The target is a putative restriction endonuclease domain-containing protein from Actinomycetes.

Target sequence: MSAVSTAKSPDVLGLPRGRPLTAADLERMPDDGHRYELIDGTLIVTPAPRIRHQDVVGGVHLALRAAVPSHLKVLLAPTDVVLADDTVLQPDLLVAPRDAFTERNLPTAPLLAVEILSPSTRSIDLILKRDRLARAGCRHYWVVDPDVPEVQAWTLDGDAYRETGHATGDDTLALEEPFAVTLTPSALLDD

Starting minibinder: GLTLAEIVQKMQAWMKAKGLHPTLIVQIDEGNRIRVKDQDPNSTDESQKELERLADELEKDFQ

Predicted starting complex, target first:
């Protein structure tokens, strides 16, 4: 999202914008189990996740760790991805080169970001975060909806994401980027 | 006065007391006021209006 907002949604972000919120504002937020993120100066506060969400995080983590090349690191939230003073994300999972991290955060776009949906985060993850990650140069973006279950995968093509994979239920999704990974959405639920 | 963090915590407590566990969107508007939106798909127009009224009340004490 640009510094000059053109988004027109009266119920979400249609209000006239003042000063952006910043990383300093985030640092003052409590460590209370909520996730606090910034997208172009907008604070997103997400409640503690459902168990089903955590099952999927675990399943994706295992799949990524089983396949990840040695020069890449797989991490879980909370891990700060600091894209700008007014944009700090905490993807549910991420992959980035090992040498890209500071001791405390990732100060650049990850190679892969993965978000696990809840009903209240769906539009944020599929629209706001996806668009912002594309602008930041995050090469690959996956979204998992545990309720379908469904996996959608995008890869950056120029300035925009192109869908490179989609599977539901017991169907198998074979992804080649950022590296070879096979996912079966229903298997991620750990039922 | 209240800090932004304290205002967010009070809104979260109010929402929890109503049985809501939503994602909140929080912005500062051009008048330096705190604006909020509840992203819970089960939220009603009335619950959103109540949240906005709470934000307006807390804003009176905002630093």
């Amino acid at each position: 999202m640009s510094a000059v907002s053109t988004a027109k949604s009266p119920d979400v972000l249609g209000l006239p914008r003042g000063r952006p919120l910043t990383a300093a504002d985030l640092e003052r937020m409590p460590d209370d189990g909520h996730r606090y993120e910034l997208i172009d100066g907008t604070l997103i506060v997400t409640p503690a996740p459902r168990i089903r969400h955590q099952d999927v995080v675990g399943g994706v983590h295992l799949a990524l760790r089983a396949a990840v090349p040695s020069h890449l690191k797989v991490l879980l939230a909370p891990t700060d991805v600091v894209l700008a003073d007014d944009t700090v994300l905490q993807p549910d999972l991420l992959v980035a080169p090992r040498d890209a991290f500071t001791e405390r955060n990732l100060p650049t776009a990850p190679l892969l970001a993965v978000e696990i949906l809840s009903p209240s985060t769906r539009s944020i993850d599929l629209i706001l975060k996806r668009d912002r990650l594309a602008r930041a140069g995050c090469r690959h973006y996956w979204v998992v909806d545990p309720d379908v279950p469904e996996v959608q995968a995008w890869t950056l093509d120029g300035d925009a994401y192109r869908e490179t994979g989609h599977a539901t239920g017991d169907d198998t999704l074979a992804l080649e980027e950022p590296f070879a990974v096979t996912l079966t959405p229903s298997a991620l639920l750990d039922d | 006065g209240l800090t932004l963090a304290e205002i967010v915590q009070k809104m979260q407590a109010w929402m929890k007391a109503k049985g809501l566990h939503p994602t909140l969107i929080v912005q500062i508007d051009e008048g330096n006021r705190i604006r909020v939106k509840d992203q819970d798909p089960n939220s009603t127009d009335e619950s959103q209006k109540e949240l906005e009224r709470l934000a307006d009340e807390l804003e009176k004490d905002f630093q």

All structures and outcomes here are computed predictions, and none has been checked by experiment.

## Variant 1: D29→M

The predicted verdict on D29→M is strongly detrimental. Binder D29, on the first strand, only grazes target P16, R17 and G18, yet with methionine there the binder cannot be placed reliably. Such light contacts do not explain so large a loss. The starting design remains the incumbent.

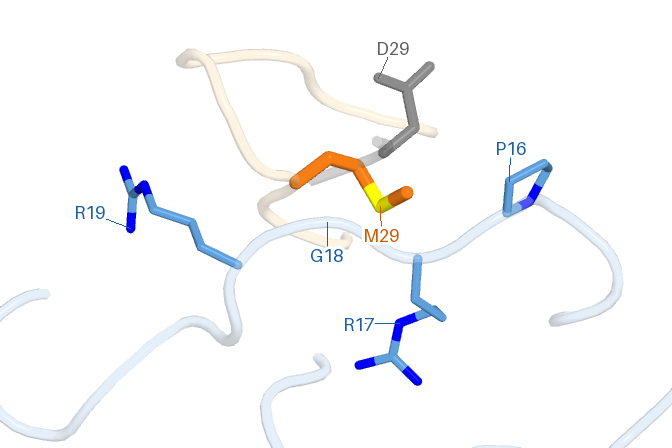
D29→M laid onto the earlier pose near target P16, R17, G18 and R19, with the old side chain gray, the new one orange and target residues blue. Only one of the repeated predictions is pictured each time, with dashes for its possible hydrogen bonds; the discussion ignores those that don't recur across predictions.

## Variant 2: I28→L

Here I28→L is examined, and it enhances predicted binding. Either residue at this first-strand position makes a backbone hydrogen bond with target G18 and rests against target R19 and L21. What changes is that binder N32 gains a hydrogen bond to the backbone of target R19, so the benefit may be indirect. This variant becomes the incumbent.

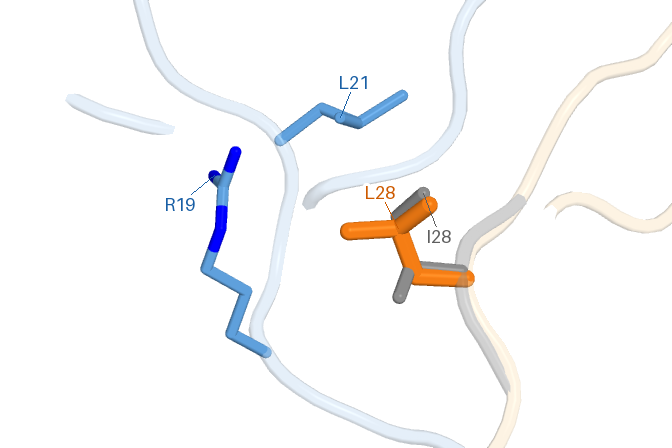
I28→L beside target R19 and L21.

## Variant 3: L28→Q

What L28→Q produces is much weaker modelled binding. Glutamine keeps the backbone bond to target G18 and the contact with target L21, but hydrogen bonds to target R19 instead of packing against it. A polar amide is probably a poor substitute for a hydrocarbon side chain here, even with a bonding partner available. Leucine stays.

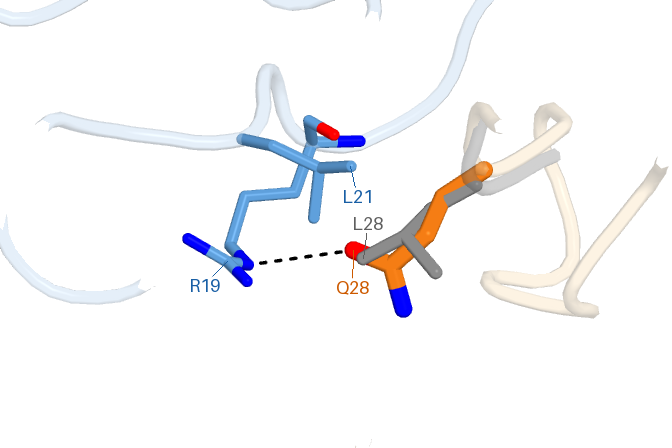
L28→Q with target R19 and L21.

## Variant 4: L4→I + Q27→F

The L4→I + Q27→F variant is predicted to be a far weaker binder than the incumbent. Binder L4, in the first helix, lies against target L21 and M29. Binder Q27, on the first strand, contacts target L13, R17 and T42 and hydrogen bonds to that threonine. The double mutant has no dependable pose. Altered branching in the helix or a bulky ring on the strand could be responsible, and neither mutation is kept.

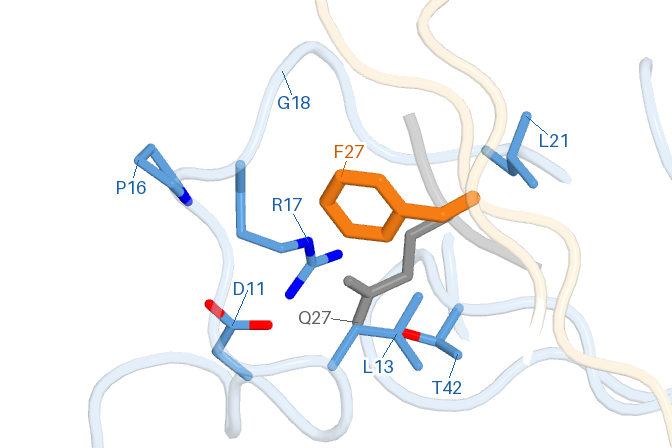
Q27→F laid onto the earlier pose, among target residues including L13, R17 and T42.

## Variant 5: N32→Y

Should N32→Y be made, recognition of the target is expected to deteriorate. Binder N32, on the second strand, hydrogen bonds to the backbone of target R19, whereas tyrosine simply leans on that residue. The ring apparently does not make up for the small polar side chain, so asparagine stays.

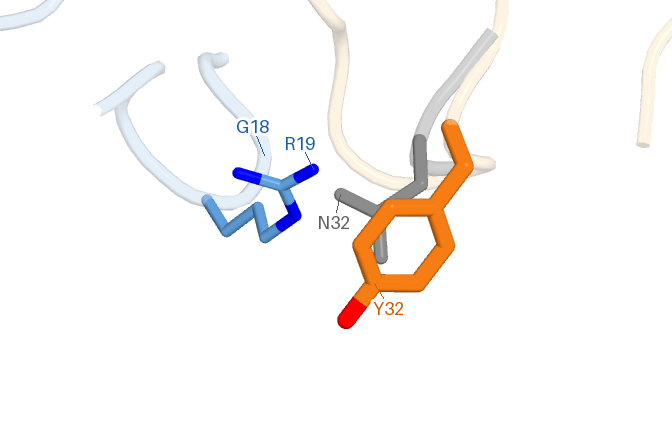
N32→Y near target G18 and R19.

## Variant 6: Q12→L

For Q12→L, computed binding is higher. Binder Q12, in the first helix, both touches and hydrogen bonds to target H34. Leucine gives up the bond, keeps the packing and also reaches target V45. Nonpolar contact spanning the histidine ring and the valine seems worth more than a hydrogen bond that water could also supply. The incumbent now carries Q12→L + I28→L.

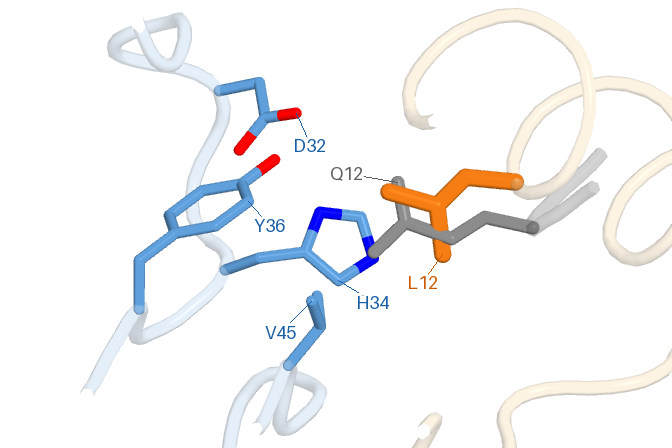
Q12→L with target D32, H34, Y36 and V45.

## Variant 7: E30→A + R35→P

E30→A + R35→P comes out as highly detrimental in the prediction. Binder E30, in a loop, packs against target P16 and shares a backbone hydrogen bond with it, while alanine only brushes target R17 and G18. On the second strand, proline loses most of the contact that binder R35 makes with target L15. The bond from binder N32 to target R19 also disappears.

Proline lacks a backbone NH and could disturb the strand, but its effect cannot be separated from that of the alanine. Both are dropped.

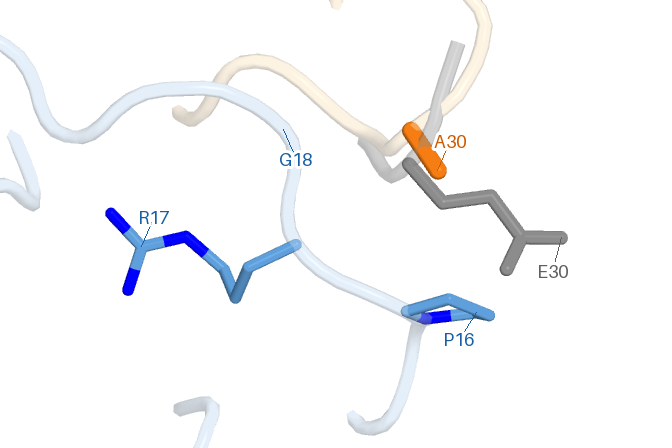
E30→A beside target P16, R17 and G18.

## Variant 8: L24→Y

With L24→Y, predicted binding is diminished. This first-strand position pairs with target V45 through the backbone, and tyrosine preserves that bond. Binder I25 even gains contact with target T42, so the contacts do not account for the decline. The incumbent keeps leucine.

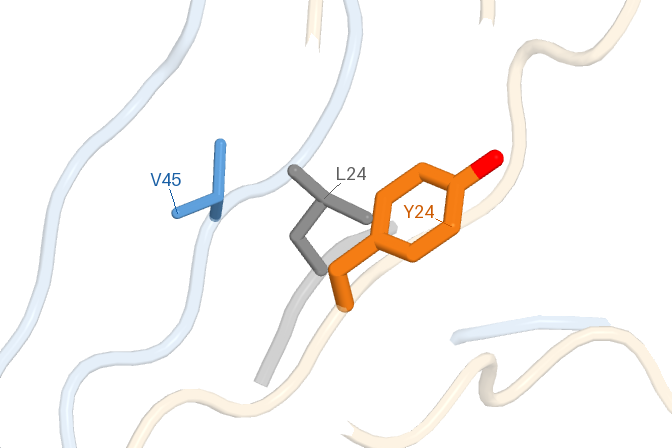
L24→Y next to target V45.

## Variant 9: L24→Q + D29→W

L24→Q + D29→W yields much weaker computed binding. In the incumbent, binder L24 and D29 make backbone hydrogen bonds with target V45 and G18, respectively. With both replaced, no convincing bound arrangement emerges. The new side chains may unsettle the strand that presents those backbone groups, though neither can be singled out. The incumbent is unchanged.

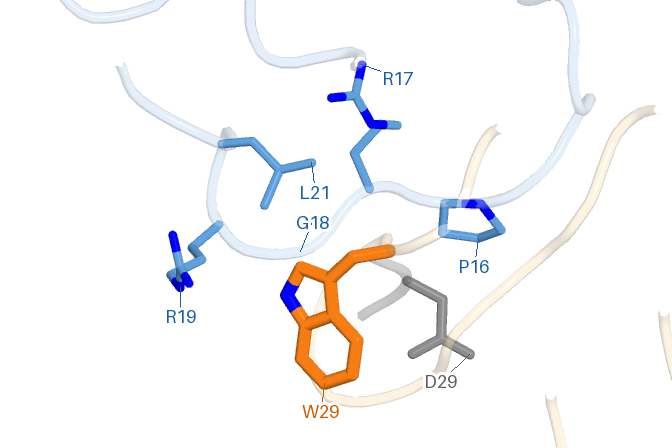
D29→W laid onto the earlier pose near target P16, R17, G18, R19 and L21.

## Variant 10: P41→V

The P41→V variant is modelled as a weaker binder than the incumbent. Binder P41 sits in a loop against P119 and S120 of a target helix, and valine retains only the P119 contact. Proline's ring may fit this surface better, or its rigidity may hold the loop in place. Proline stays.

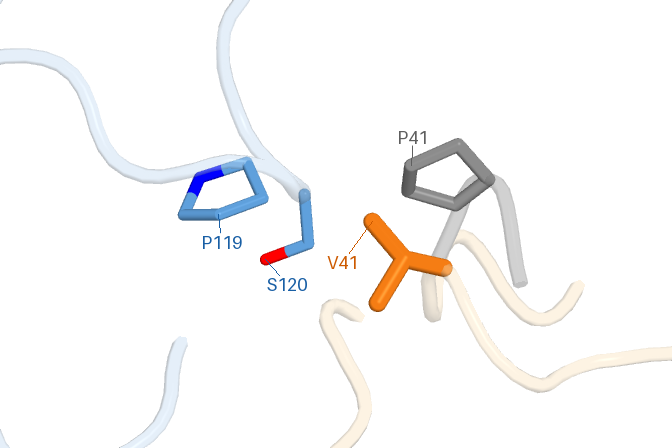
P41→V with target P119 and S120.

## Variant 11: D29→A + N32→L

If D29→A + N32→L is introduced, predicted recognition deteriorates sharply. Alanine loses the backbone bond to target G18 and merely skims target P16 and R17. Leucine loses the bond to target R19 and finds no lasting contact.

The binder also shifts. Its E30 gains a salt bridge with target R17, but its I25 leaves target V12 and L13, and its Q27 leaves target L13 too. The salt bridge apparently cannot offset the lost bonds and hydrophobic packing. Neither mutation is carried forward.

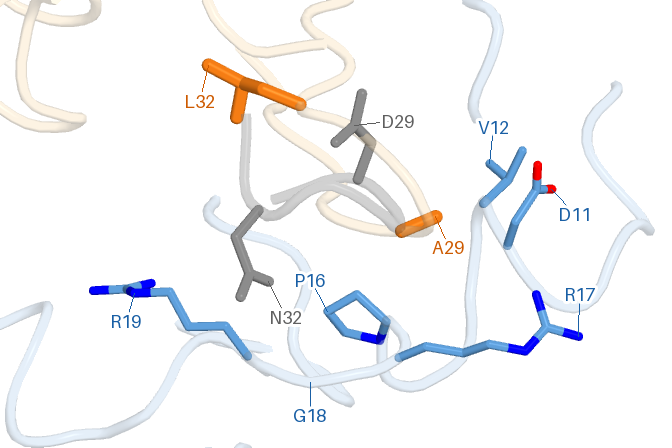
D29→A + N32→L with target D11, V12 and P16 through R19.

## Variant 12: Q9→Y + L28→E

For Q9→Y + L28→E, expected binding is far lower. Binder Q9, in the first helix, normally rests on target P30, and binder L28 on target R19 and L21. The variant has no trustworthy placement. A charge beside target L21 is a plausible cause, given the result for L28→Q, but the tyrosine may contribute. The incumbent stands.

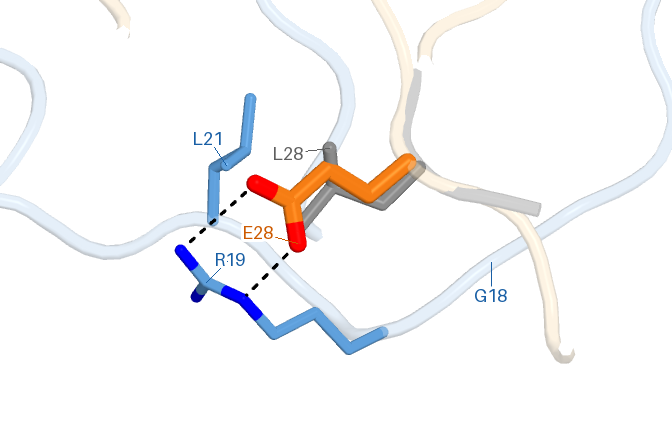
L28→E near target G18, R19 and L21.

## Variant 13: N32→Y

N32→Y, now tested with binder L12 present, is predicted to be strongly detrimental. The hydrogen bond to the backbone of target R19 is lost again, and this time tyrosine makes no consistent target contact in exchange. That may be why the penalty is larger than in variant 5. Asparagine is retained.

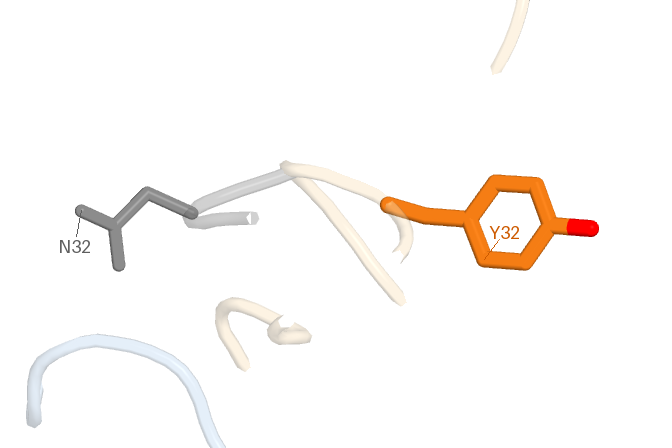
N32→Y with the old binder laid onto the new pose and no target residue close enough to draw.

## Variant 14: Q27→H

Next comes Q27→H, which leaves modelled binding essentially unaffected. Histidine keeps contact with target R17 but trades glutamine's interactions with target L13 and T42 for packing and a hydrogen bond with target D11. Binder R35 also loses contact with target L15. The gains and losses seem to cancel, and the incumbent keeps glutamine.

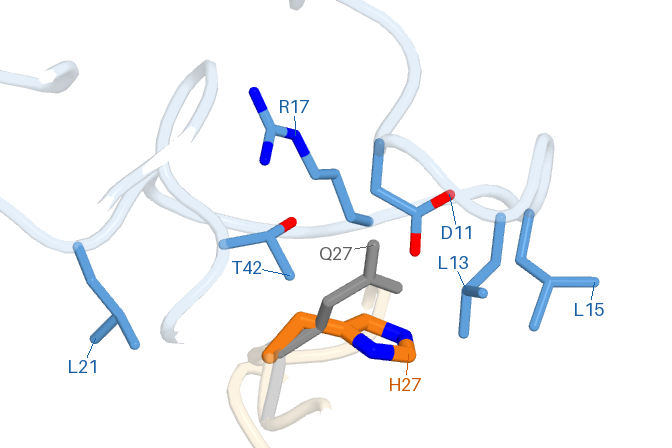
Q27→H among target D11, L13, L15, R17, L21 and T42.

## Variant 15: P22→G + L28→I

What P22→G + L28→I produces is tighter predicted binding. Binder P22, in the loop before the first strand, only grazes target V45 and P47. Glycine does the same and also brushes target S120, while neighbouring binder T23 gains a backbone hydrogen bond to that serine. Isoleucine, the starting residue at binder position 28, keeps leucine's contacts with target G18, R19 and L21.

There are losses too: binder D29 and N32 give up their bonds to the backbones of target G18 and R19, and binder P41 leaves target S120. Glycine's flexibility may let T23 settle well enough to outweigh these, but no variant tests it alone. Both mutations enter the incumbent.

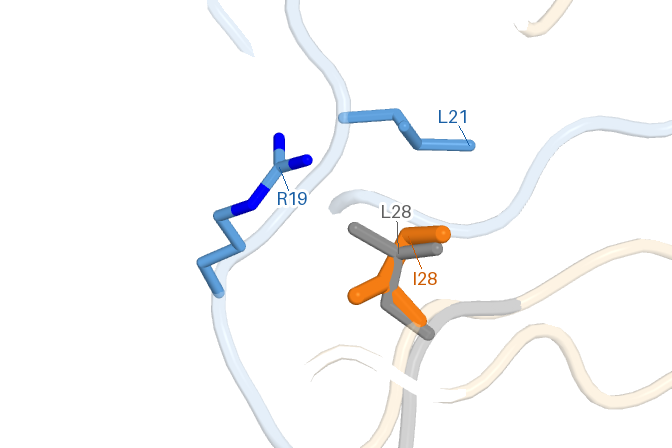
L28→I beside target R19 and L21.

## Variant 16: G22→L + V36→I

The G22→L + V36→I variant is computed to bind far more weakly than the incumbent. Leucine makes only glancing contact with target V45 and P47, and binder T23 loses its backbone bond to target S120. On the second strand, binder V36 just reaches target L13, while isoleucine has no stable partner. The lost bond fits the idea that the loop benefits from glycine, although V36→I may share the blame. Neither is kept.

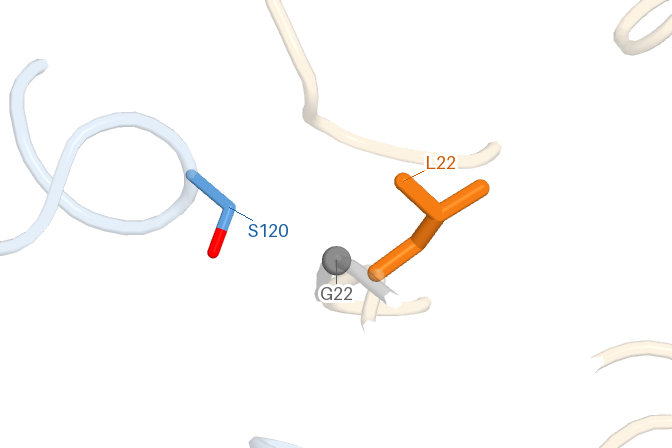
G22→L near target S120.

## Variant 17: I28→D

Should I28→D be made, recognition is predicted to deteriorate severely. The backbone bond to target G18 and the packing against target R19 and L21 vanish, and the binder adopts a different pose in which aspartate just reaches target P47. As with glutamine and glutamate, the likely problem is a polar group at a site suited to hydrocarbon, despite the nearby arginine. Isoleucine stays.

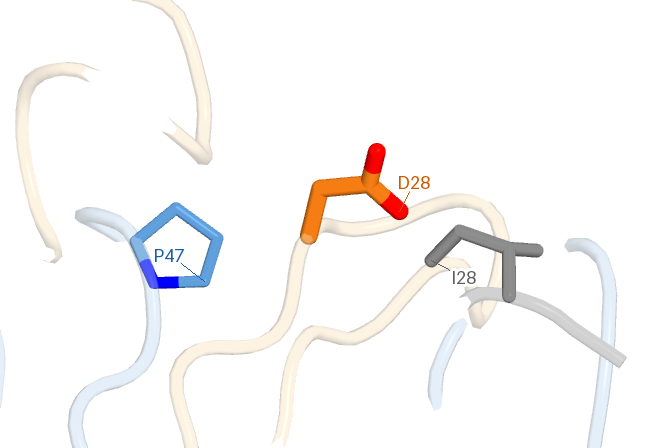
I28→D with the old binder laid onto the new pose, near target P47.

## Variant 18: D29→M

For D29→M on this incumbent, predicted binding is about steady. Aspartate only skims target P16 through R19, whereas methionine packs against target L15 and R17. Binder I28 loses contact with target R19, perhaps cancelling the gain, and aspartate is kept. The same mutation fares far worse in variant 1, so its effect appears to depend on the rest of the binder.

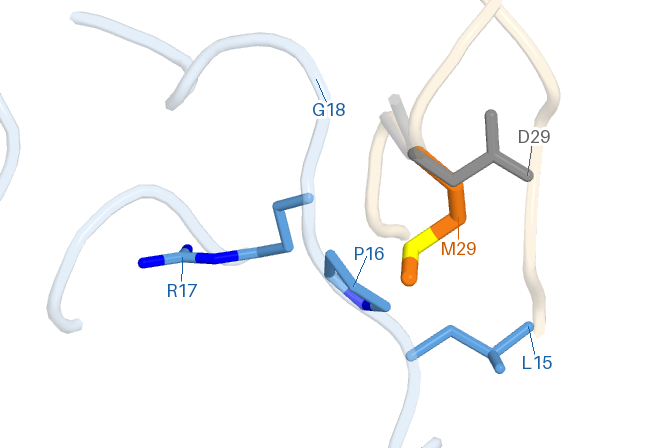
D29→M with target L15, P16, R17 and G18.

## The best design and what the target wants

The highest-ranked design is variant 15: GLTLAEIVQKMLAWMKAKGLHGTLIVQIDEGNRIRVKDQDPNSTDESQKELERLADELEKDFQ

It differs from the start by Q12→L + P22→G. Its predicted binding is far better, and its interface is modelled with confidence.

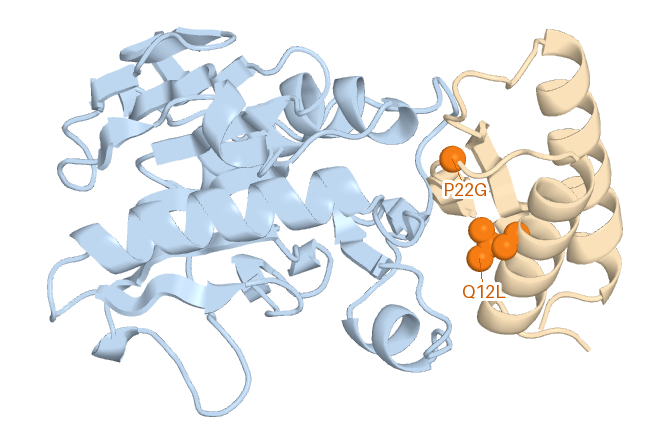
The final complex, with the target pale blue, the binder pale orange and the side chains that differ from the start as orange spheres.

The predictions favor a binder strand whose L24, V26 and I28 make backbone hydrogen bonds with target V45, L43 and G18, with binder I25 covering target V12, L13 and I44. Binder position 28 needs a nonpolar side chain such as isoleucine or leucine against target R19 and L21. Binder position 24 prefers leucine to tyrosine, and position 27 accepts glutamine or histidine.

In the first helix, binder L4, A5 and V8 gather around target M29, and position 12 does better with leucine against target H34 and V45. At the edges, the predictions favor binder N32 bonding to target R19, binder P41 on target P119, and probably a glycine at binder position 22 that lets T23 engage target S120.

They disfavor polar or charged residues at binder position 28, tyrosine at 32 and valine at 41. Phenylalanine at 27, leucine at 22 and proline at 35 are also suspect, though each appears only alongside another mutation.